The target is a LAGLIDADG homing endonuclease domain-containing protein from Hyphomicrobium: MTQQESLGAGLRGPFDLAADTIEEELVENCPGAYALGFIDNLGRFSITFVGSDGSDLKSILKQRIGTASQFKFRHFAQPQQAFEKECEMFHQFMPVGNFLHPARPAGTDWTCPRCRR

The starting binder is a nanobody (VHH) of 119 residues: QVQLQESGGGLVQPGGSLRLSCAASGFTFSELIMYWVRQAPEKGLEWVSTIDGRGGRKYYKDSVKGRFTVSRDNAKNTLYLQMNSLKPEDAAQYYCATIDDEYGSQTYRGQGTQVTVSS

Co-folded model of the target and the binder:
Amino acid sequence: MTQQESLGAGLRGPFDLAADTIEEELVENCPGAYALGFIDNLGRFSITFVGSDGSDLKSILKQRIGTASQFKFRHFAQPQQAFEKECEMFHQFMPVGNFLHPARPAGTDWTCPRCRR
Amino acid sequence: QVQLQESGGGLVQPGGSLRLSCAASGFTFSELIMYWVRQAPEKGLEWVSTIDGRGGRKYYKDSVKGRFTVSRDNAKNTLYLQMNSLKPEDAAQYYCATIDDEYGSQTYRGQGTQVTVSS
Repeated sequence: MTQQESLGAGLRGPFDLAADTIEEELVENCPGAYALGFIDNLGRFSITFVGSDGSDLKSILKQRIGTASQFKFRHFAQPQQAFEKECEMFHQFMPVGNFLHPARPAGTDWTCPRCRR
Repeated sequence: QVQLQESGGGLVQPGGSLRLSCAASGFTFSELIMYWVRQAPEKGLEWVSTIDGRGGRKYYKDSVKGRFTVSRDNAKNTLYLQMNSLKPEDAAQYYCATIDDEYGSQTYRGQGTQVTVSS
């Protein structure tokens, strides 16, 4: 059994990427990480983009409306946890929409737990 | 600055075809995933199609699969949506969009182009 399967199960969702759903499910002013995608022909959530925000994941997801049909997410207590989760998902899923490794947020010395960037 | 300009919308009969274009500038077009998004009156923005940077992977909302084809010409910095077998429920303002995945990650959309399907 691999860590990748466990990490996938650590996100809530999928939810419709829509304003009312985001309003209902997410907490304001809370860090988090997310995956955007769609449900494929086999009923699986197929990820096209991953991201995080250290301040307000809810606001970021509202900004993403229209770029996917559905999303998964997880809030974290600390902004660094959100960044590290984004990095893990980037390496695990190699999403077609993420061309660059996640950038560390300005003013931090945080590193990716998979590749130490 | 990221700029996206849609064109090619118009009025068509059900079963008709249209080809939408999206001219892009201000970023490395070939490196970013592109999206087609639409909004019908009194509805929210709705995902239609996605194409990766090199055009190898294409994704469609179920209701348009088999009727719409997304493509891109990276030499011309242009995204396309070929829409065939149009239905009244396809009538909407159509936008191209991208997520700039550099620091600060921003979603950009153009001003849109109107597709009207009349019976």

The site on the target combines strand residues F38 and F49, helical Q63 and R64, and the loops around T67 and V96. The nanobody meets it with its three binding loops, CDR1 to CDR3, and with framework residues such as V37 and W47. Numbering is sequential along each chain and follows no antibody scheme.

All structures and effects on binding are computed, not measured. Each variant is made from, and compared with, the best design so far, called the reference.

The first variant, Y103F/S105E, has much weaker predicted binding. In the reference, CDR3 residue Y103 rests against target P105, and the backbone of binder S105 hydrogen-bonds to target R64. The variant cannot be placed reliably on the target, and the loss of the tyrosine hydroxyl cannot be separated from the added negative charge.

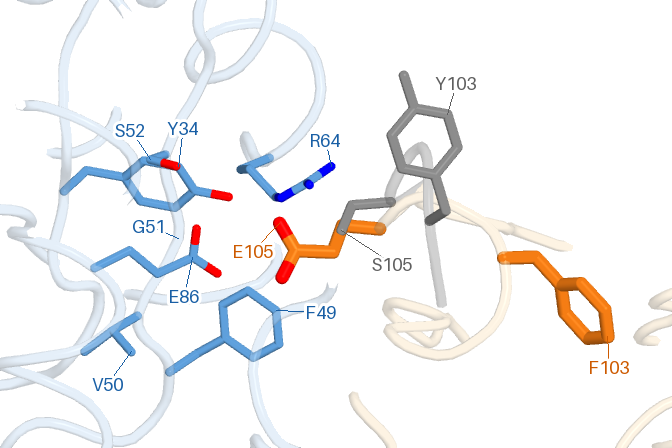
Y103F/S105E near target F49, R64 and E86, with old side chains in gray, new ones in orange and target residues in blue. Here and below, any dashes link polar atoms that lie close in one sampled model; the text goes by what most predictions agree on, which may be fewer bonds.

With Y103W alone, predicted binding is weaker. Tryptophan keeps an aromatic side chain where tyrosine touched target P105, but no dependable binding pose emerges. The larger ring may be harder to accommodate, though there are no new contacts to confirm this.

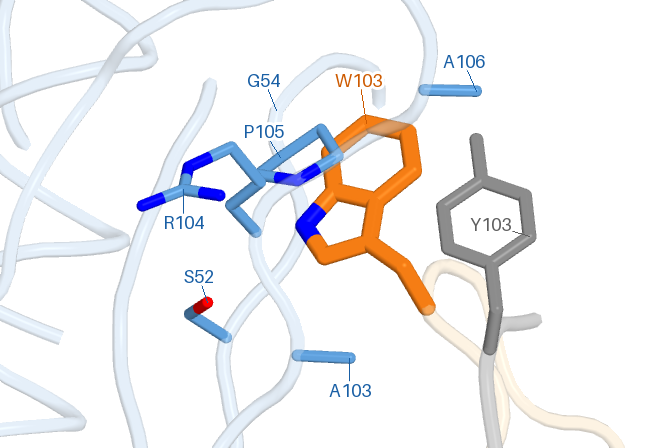
Y103W with target R104, P105 and A106.

Y35H/I99E makes predicted binding much weaker. Binder Y35 in CDR1 and I99 in CDR3 both lie against target T67, and I99 also reaches target F49 and R64. The variant's pose is uncertain. Burying a carboxylate beside a phenylalanine is plausibly costly, but the histidine may share the blame.

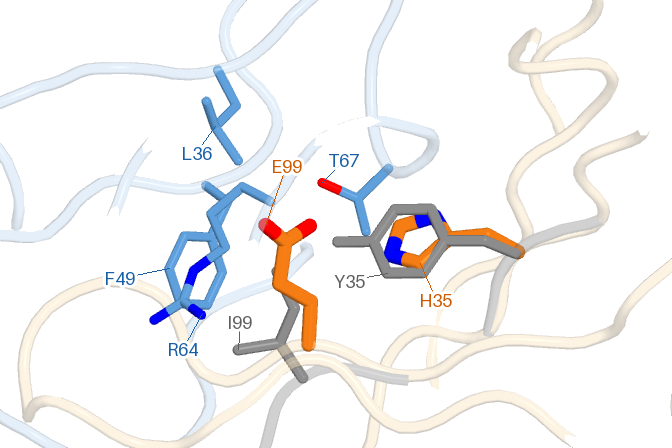
Y35H/I99E laid onto the reference pose, with target F49, R64 and T67.

Predicted binding is much weaker for Y59R. This CDR2 tyrosine covers target F38 and V96, and with arginine the complex has no well-defined arrangement. A flexible, charged side chain is probably a poor substitute for a flat ring on this nonpolar patch.

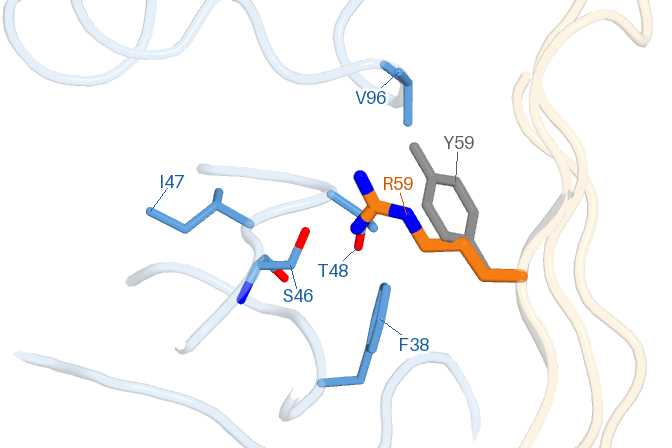
Y59R laid onto the reference pose, with target F38, T48 and V96.

The pair E31M/S105F gives weaker predicted binding. In the reference, E31 of CDR1 leans on target F99, while binder S105 bonds through its backbone to target R64. Both swaps add hydrophobic surface, but without a trustworthy pose the loss cannot be traced to either. The starting design remains the reference.

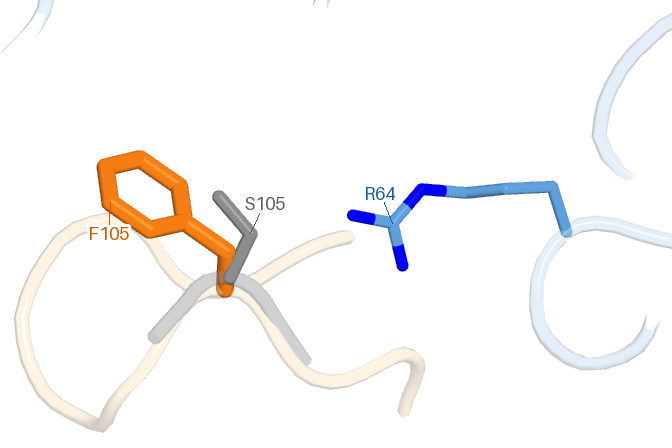
The S105F swap beside target R64.

With I33T, predicted binding is much stronger. Isoleucine at this CDR1 position simply packs against target V96 and G97. Threonine keeps the G97 contact and hydrogen-bonds to the backbone of V96. Elsewhere, binder D52 gains a contact with target V96, and binder E102 with target L100. The likely lesson is that an exposed loop backbone offers polar partners even where its side chains are nonpolar, and threonine, branched like isoleucine but bearing a hydroxyl, can use them. This variant becomes the reference.

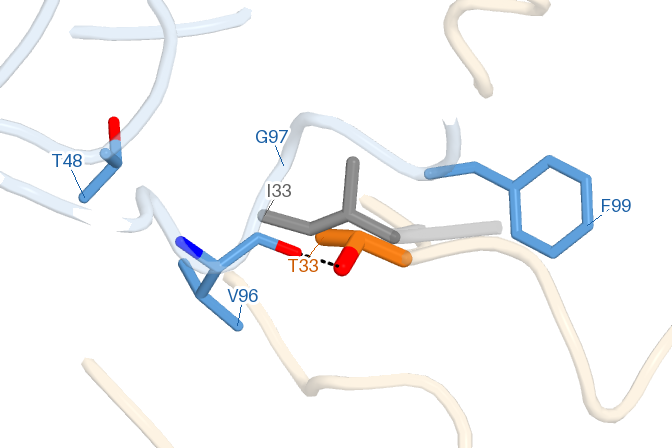
I33T with target T48, V96, G97 and F99.

E31R gives stronger predicted binding and is carried forward. Arginine lies against target F99 as glutamate did, and binder D101, already bonded to the backbone of F99, gains a hydrogen bond to that of target L100. A guanidinium group generally suits an aromatic face better than a carboxylate does, which may contribute alongside the new bond.

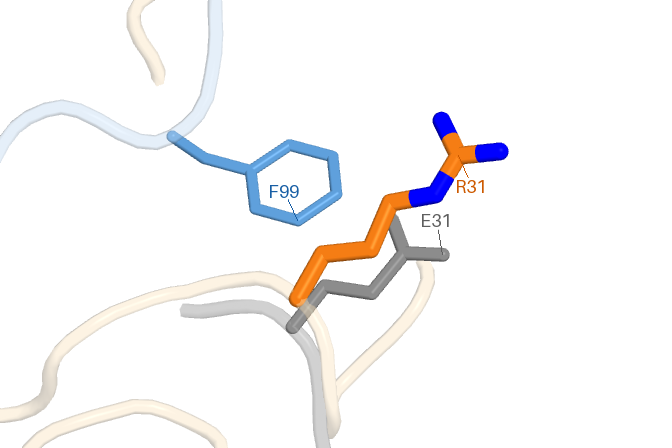
E31R beside target F99.

Q106S leaves predicted binding about the same. Glutamine and serine alike only graze target Q63 and R64, so this CDR3 side chain appears to contribute little. The reference keeps Q106.

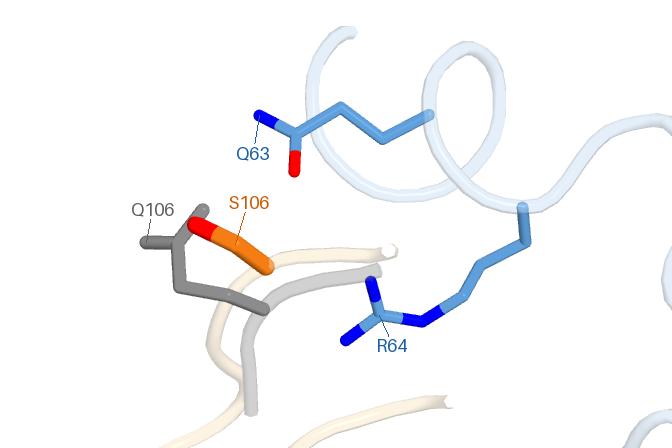
Q106S with target Q63 and R64.

For D101M, predicted binding is much weaker. The CDR3 aspartate hydrogen-bonds to the backbone of target F99 and L100. Methionine makes neither bond and touches target M94 instead, while binder E102 loses its contact with L100. A new hydrophobic contact apparently does not repay the loss of a polar anchor on this loop.

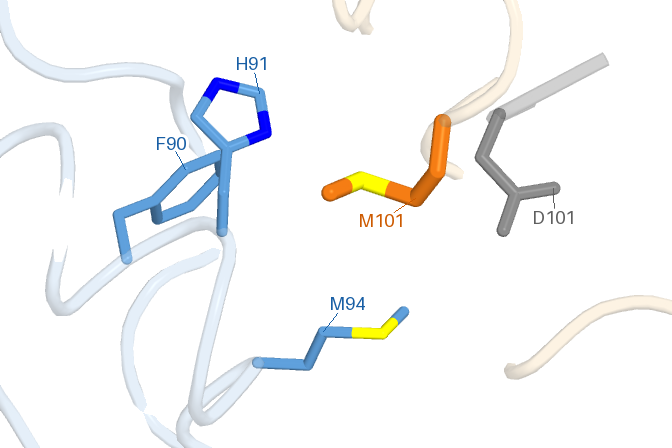
D101M, with the reference binder laid onto the variant's pose, near target F90, H91 and M94.

Predicted binding is stronger with D52S/Y103R, and both swaps enter the reference. Position 52 in CDR2 only brushes target V96 before and after. Binder Y103 has no persistent target contact by this stage, and arginine gains none. The contacts therefore do not explain the improvement. The pair makes the binder more positive, which might matter, but neither swap can be credited alone.

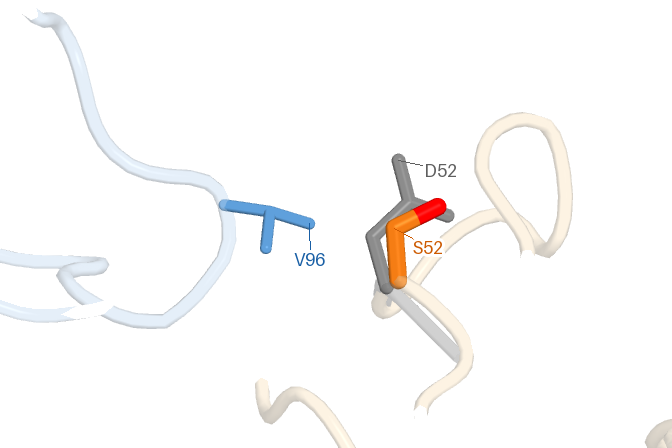
The D52S swap beside target V96.

D101S/S105G leads to weaker predicted binding. Binder D101 packs against target L100 and bonds to the backbone of F99 and L100, whereas serine scarcely reaches L100. Glycine at binder position 105 preserves the bond to target R64, which needs only the main chain. The contacts point to position 101, although added flexibility from glycine could also play a part.

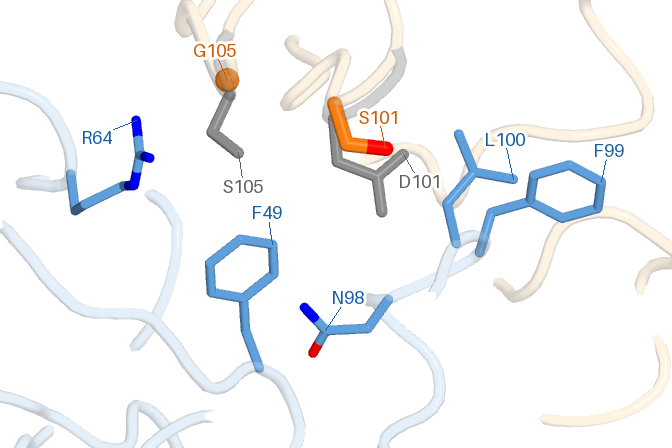
D101S/S105G with target R64, F99 and L100.

With Y59W/D101Y, predicted binding is much weaker. One swap enlarges the ring that sits on target F38, and the other replaces the carboxylate that holds the backbone of target F99 and L100. No convincing pose is found, so crowding and lost hydrogen bonds are only possible causes.

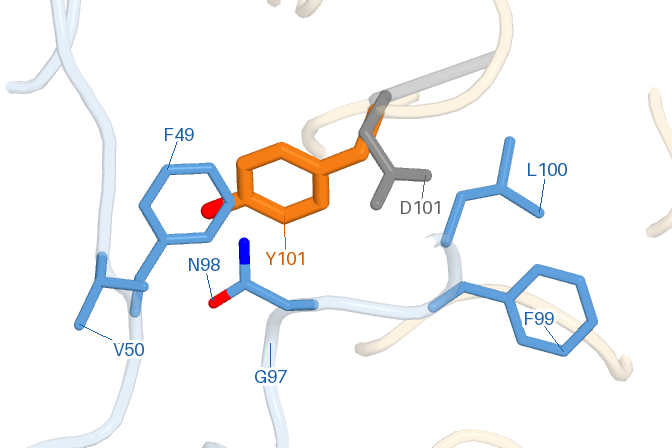
The D101Y swap laid onto the reference pose, with target F49, F99 and L100.

The reversal T33I makes predicted binding weaker. Isoleucine again rests on target V96 and G97, but the hydrogen bond to the V96 backbone is gone. Threonine is now preferred in two sequence backgrounds, which supports the inference that its hydroxyl matters.

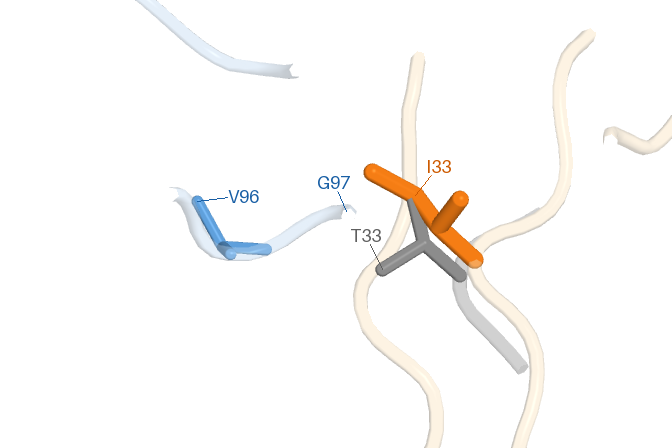
T33I with target V96 and G97.

T33L/T107Y shows much weaker predicted binding. Leucine touches target T48 and G97 without bonding to V96. In CDR3, T107 hydrogen-bonds to target R64 and the backbone of Q63, and tyrosine trades both bonds for packing against target T67. The changes spread: binder L45 leaves target I65, binder W47 exchanges target T67 for S69, and binder Y59 picks up target T48. Together, the two larger side chains seem to shift the interface while removing polar anchors.

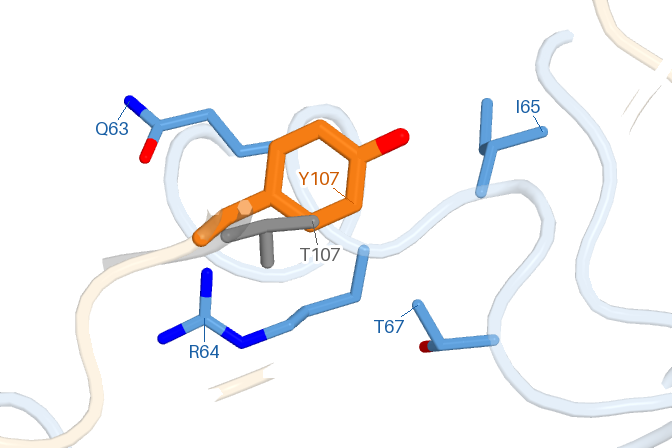
The T107Y swap with target Q63, R64, I65 and T67.

Predicted binding becomes much weaker with Y35Q. The tyrosine lies against target T67, and with glutamine the binder's placement is unresolved. This single swap shows that position 35 is sensitive in its own right, probably because a flexible amide cannot replace the ring's broad packing surface.

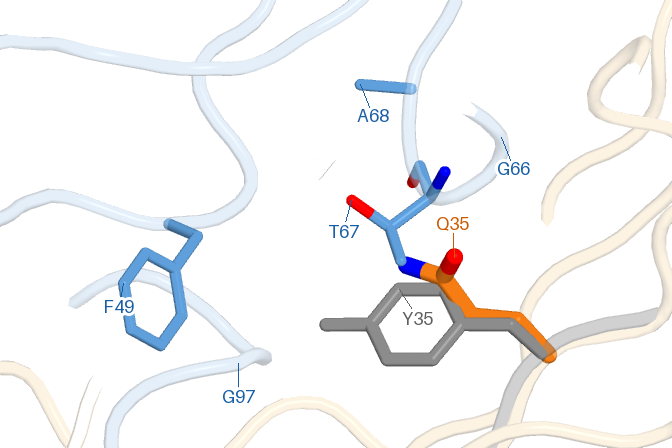
Y35Q laid onto the reference pose, with target F49, G66, T67 and A68.

For R57N/I99L, predicted binding is much weaker. In the reference, R57 of CDR2 reaches target V96, and binder I99 fits against target F49, R64 and T67. The variant yields no reliable complex. Asparagine may be too short, or leucine's different branching may fit poorly despite its similar hydrophobicity.

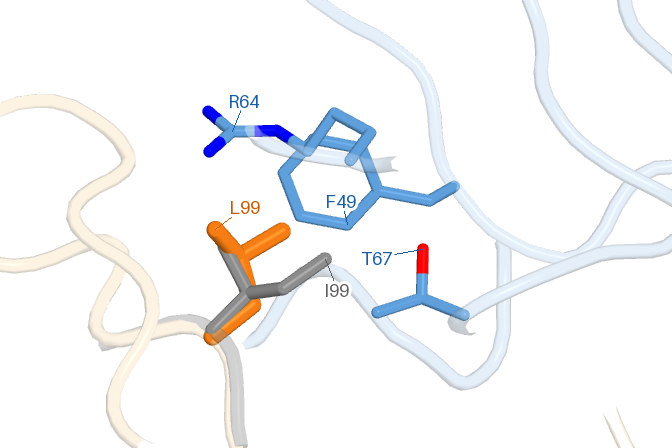
The I99L swap laid onto the reference pose, with target F49, R64 and T67.

L32K/Y59T gives much weaker predicted binding. Binder L32 in CDR1 has only a glancing contact with target F99, and lysine makes no lasting one. Threonine at binder position 59 still touches target F38. These modest changes do not account for so large a loss, though a smaller packing surface or a disturbed CDR1 could contribute.

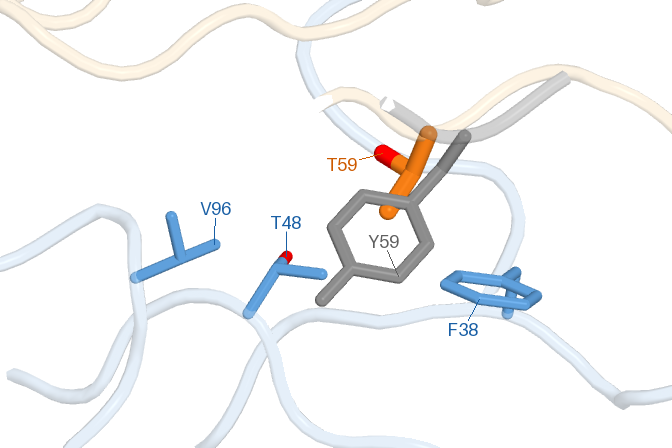
The Y59T swap with target F38, T48 and V96.

The best design overall carries E31R/I33T/D52S/Y103R, and its predicted binding is much stronger than that of the start, with a confidently modelled interface. Its sequence is: QVQLQESGGGLVQPGGSLRLSCAASGFTFSRLTMYWVRQAPEKGLEWVSTISGRGGRKYYKDSVKGRFTVSRDNAKNTLYLQMNSLKPEDAAQYYCATIDDERGSQTYRGQGTQVTVSS

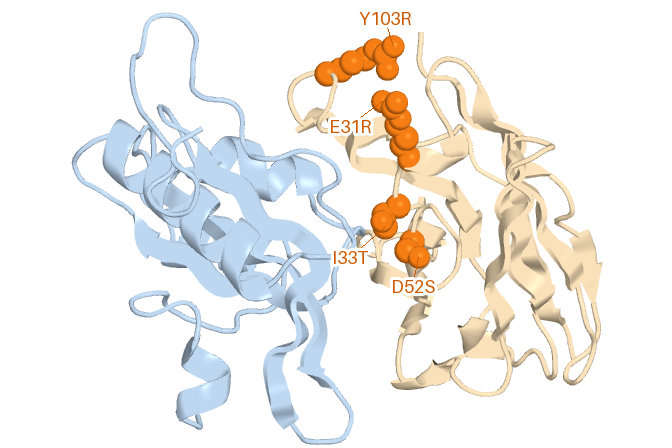
The final complex, with the target in pale blue, the binder in pale orange and the E31R/I33T/D52S/Y103R side chains as orange spheres.

Against this target, the predictions favor a binder that combines nonpolar packing with short polar side chains bonded to the target's backbone. The target loop from V96 to L100 is best met by threonine at binder position 33, aspartate at 101 and arginine at 31. At the target's Q63 and R64, binder T107 and the backbone of S105 supply further hydrogen bonds.

For packing, the predictions favor tyrosines at binder positions 35 and 59, against target T67 and F38 respectively. Binder I99 and R57 are worth keeping, although each is changed only alongside another swap, and framework V37, L45 and W47 add contacts whose importance is untested. Binder S52 and R103 help as a pair for reasons the contacts leave open, and position 106 accepts glutamine or serine.

The swaps to avoid are those that replace the two interface tyrosines with flexible polar or charged residues, remove the carboxylate at 101, or exchange the hydrogen-bonding threonines for bulkier side chains. No variant that adds hydrophobic bulk improves predicted binding, and the clearest gain comes from placing a hydroxyl within reach of the target's backbone.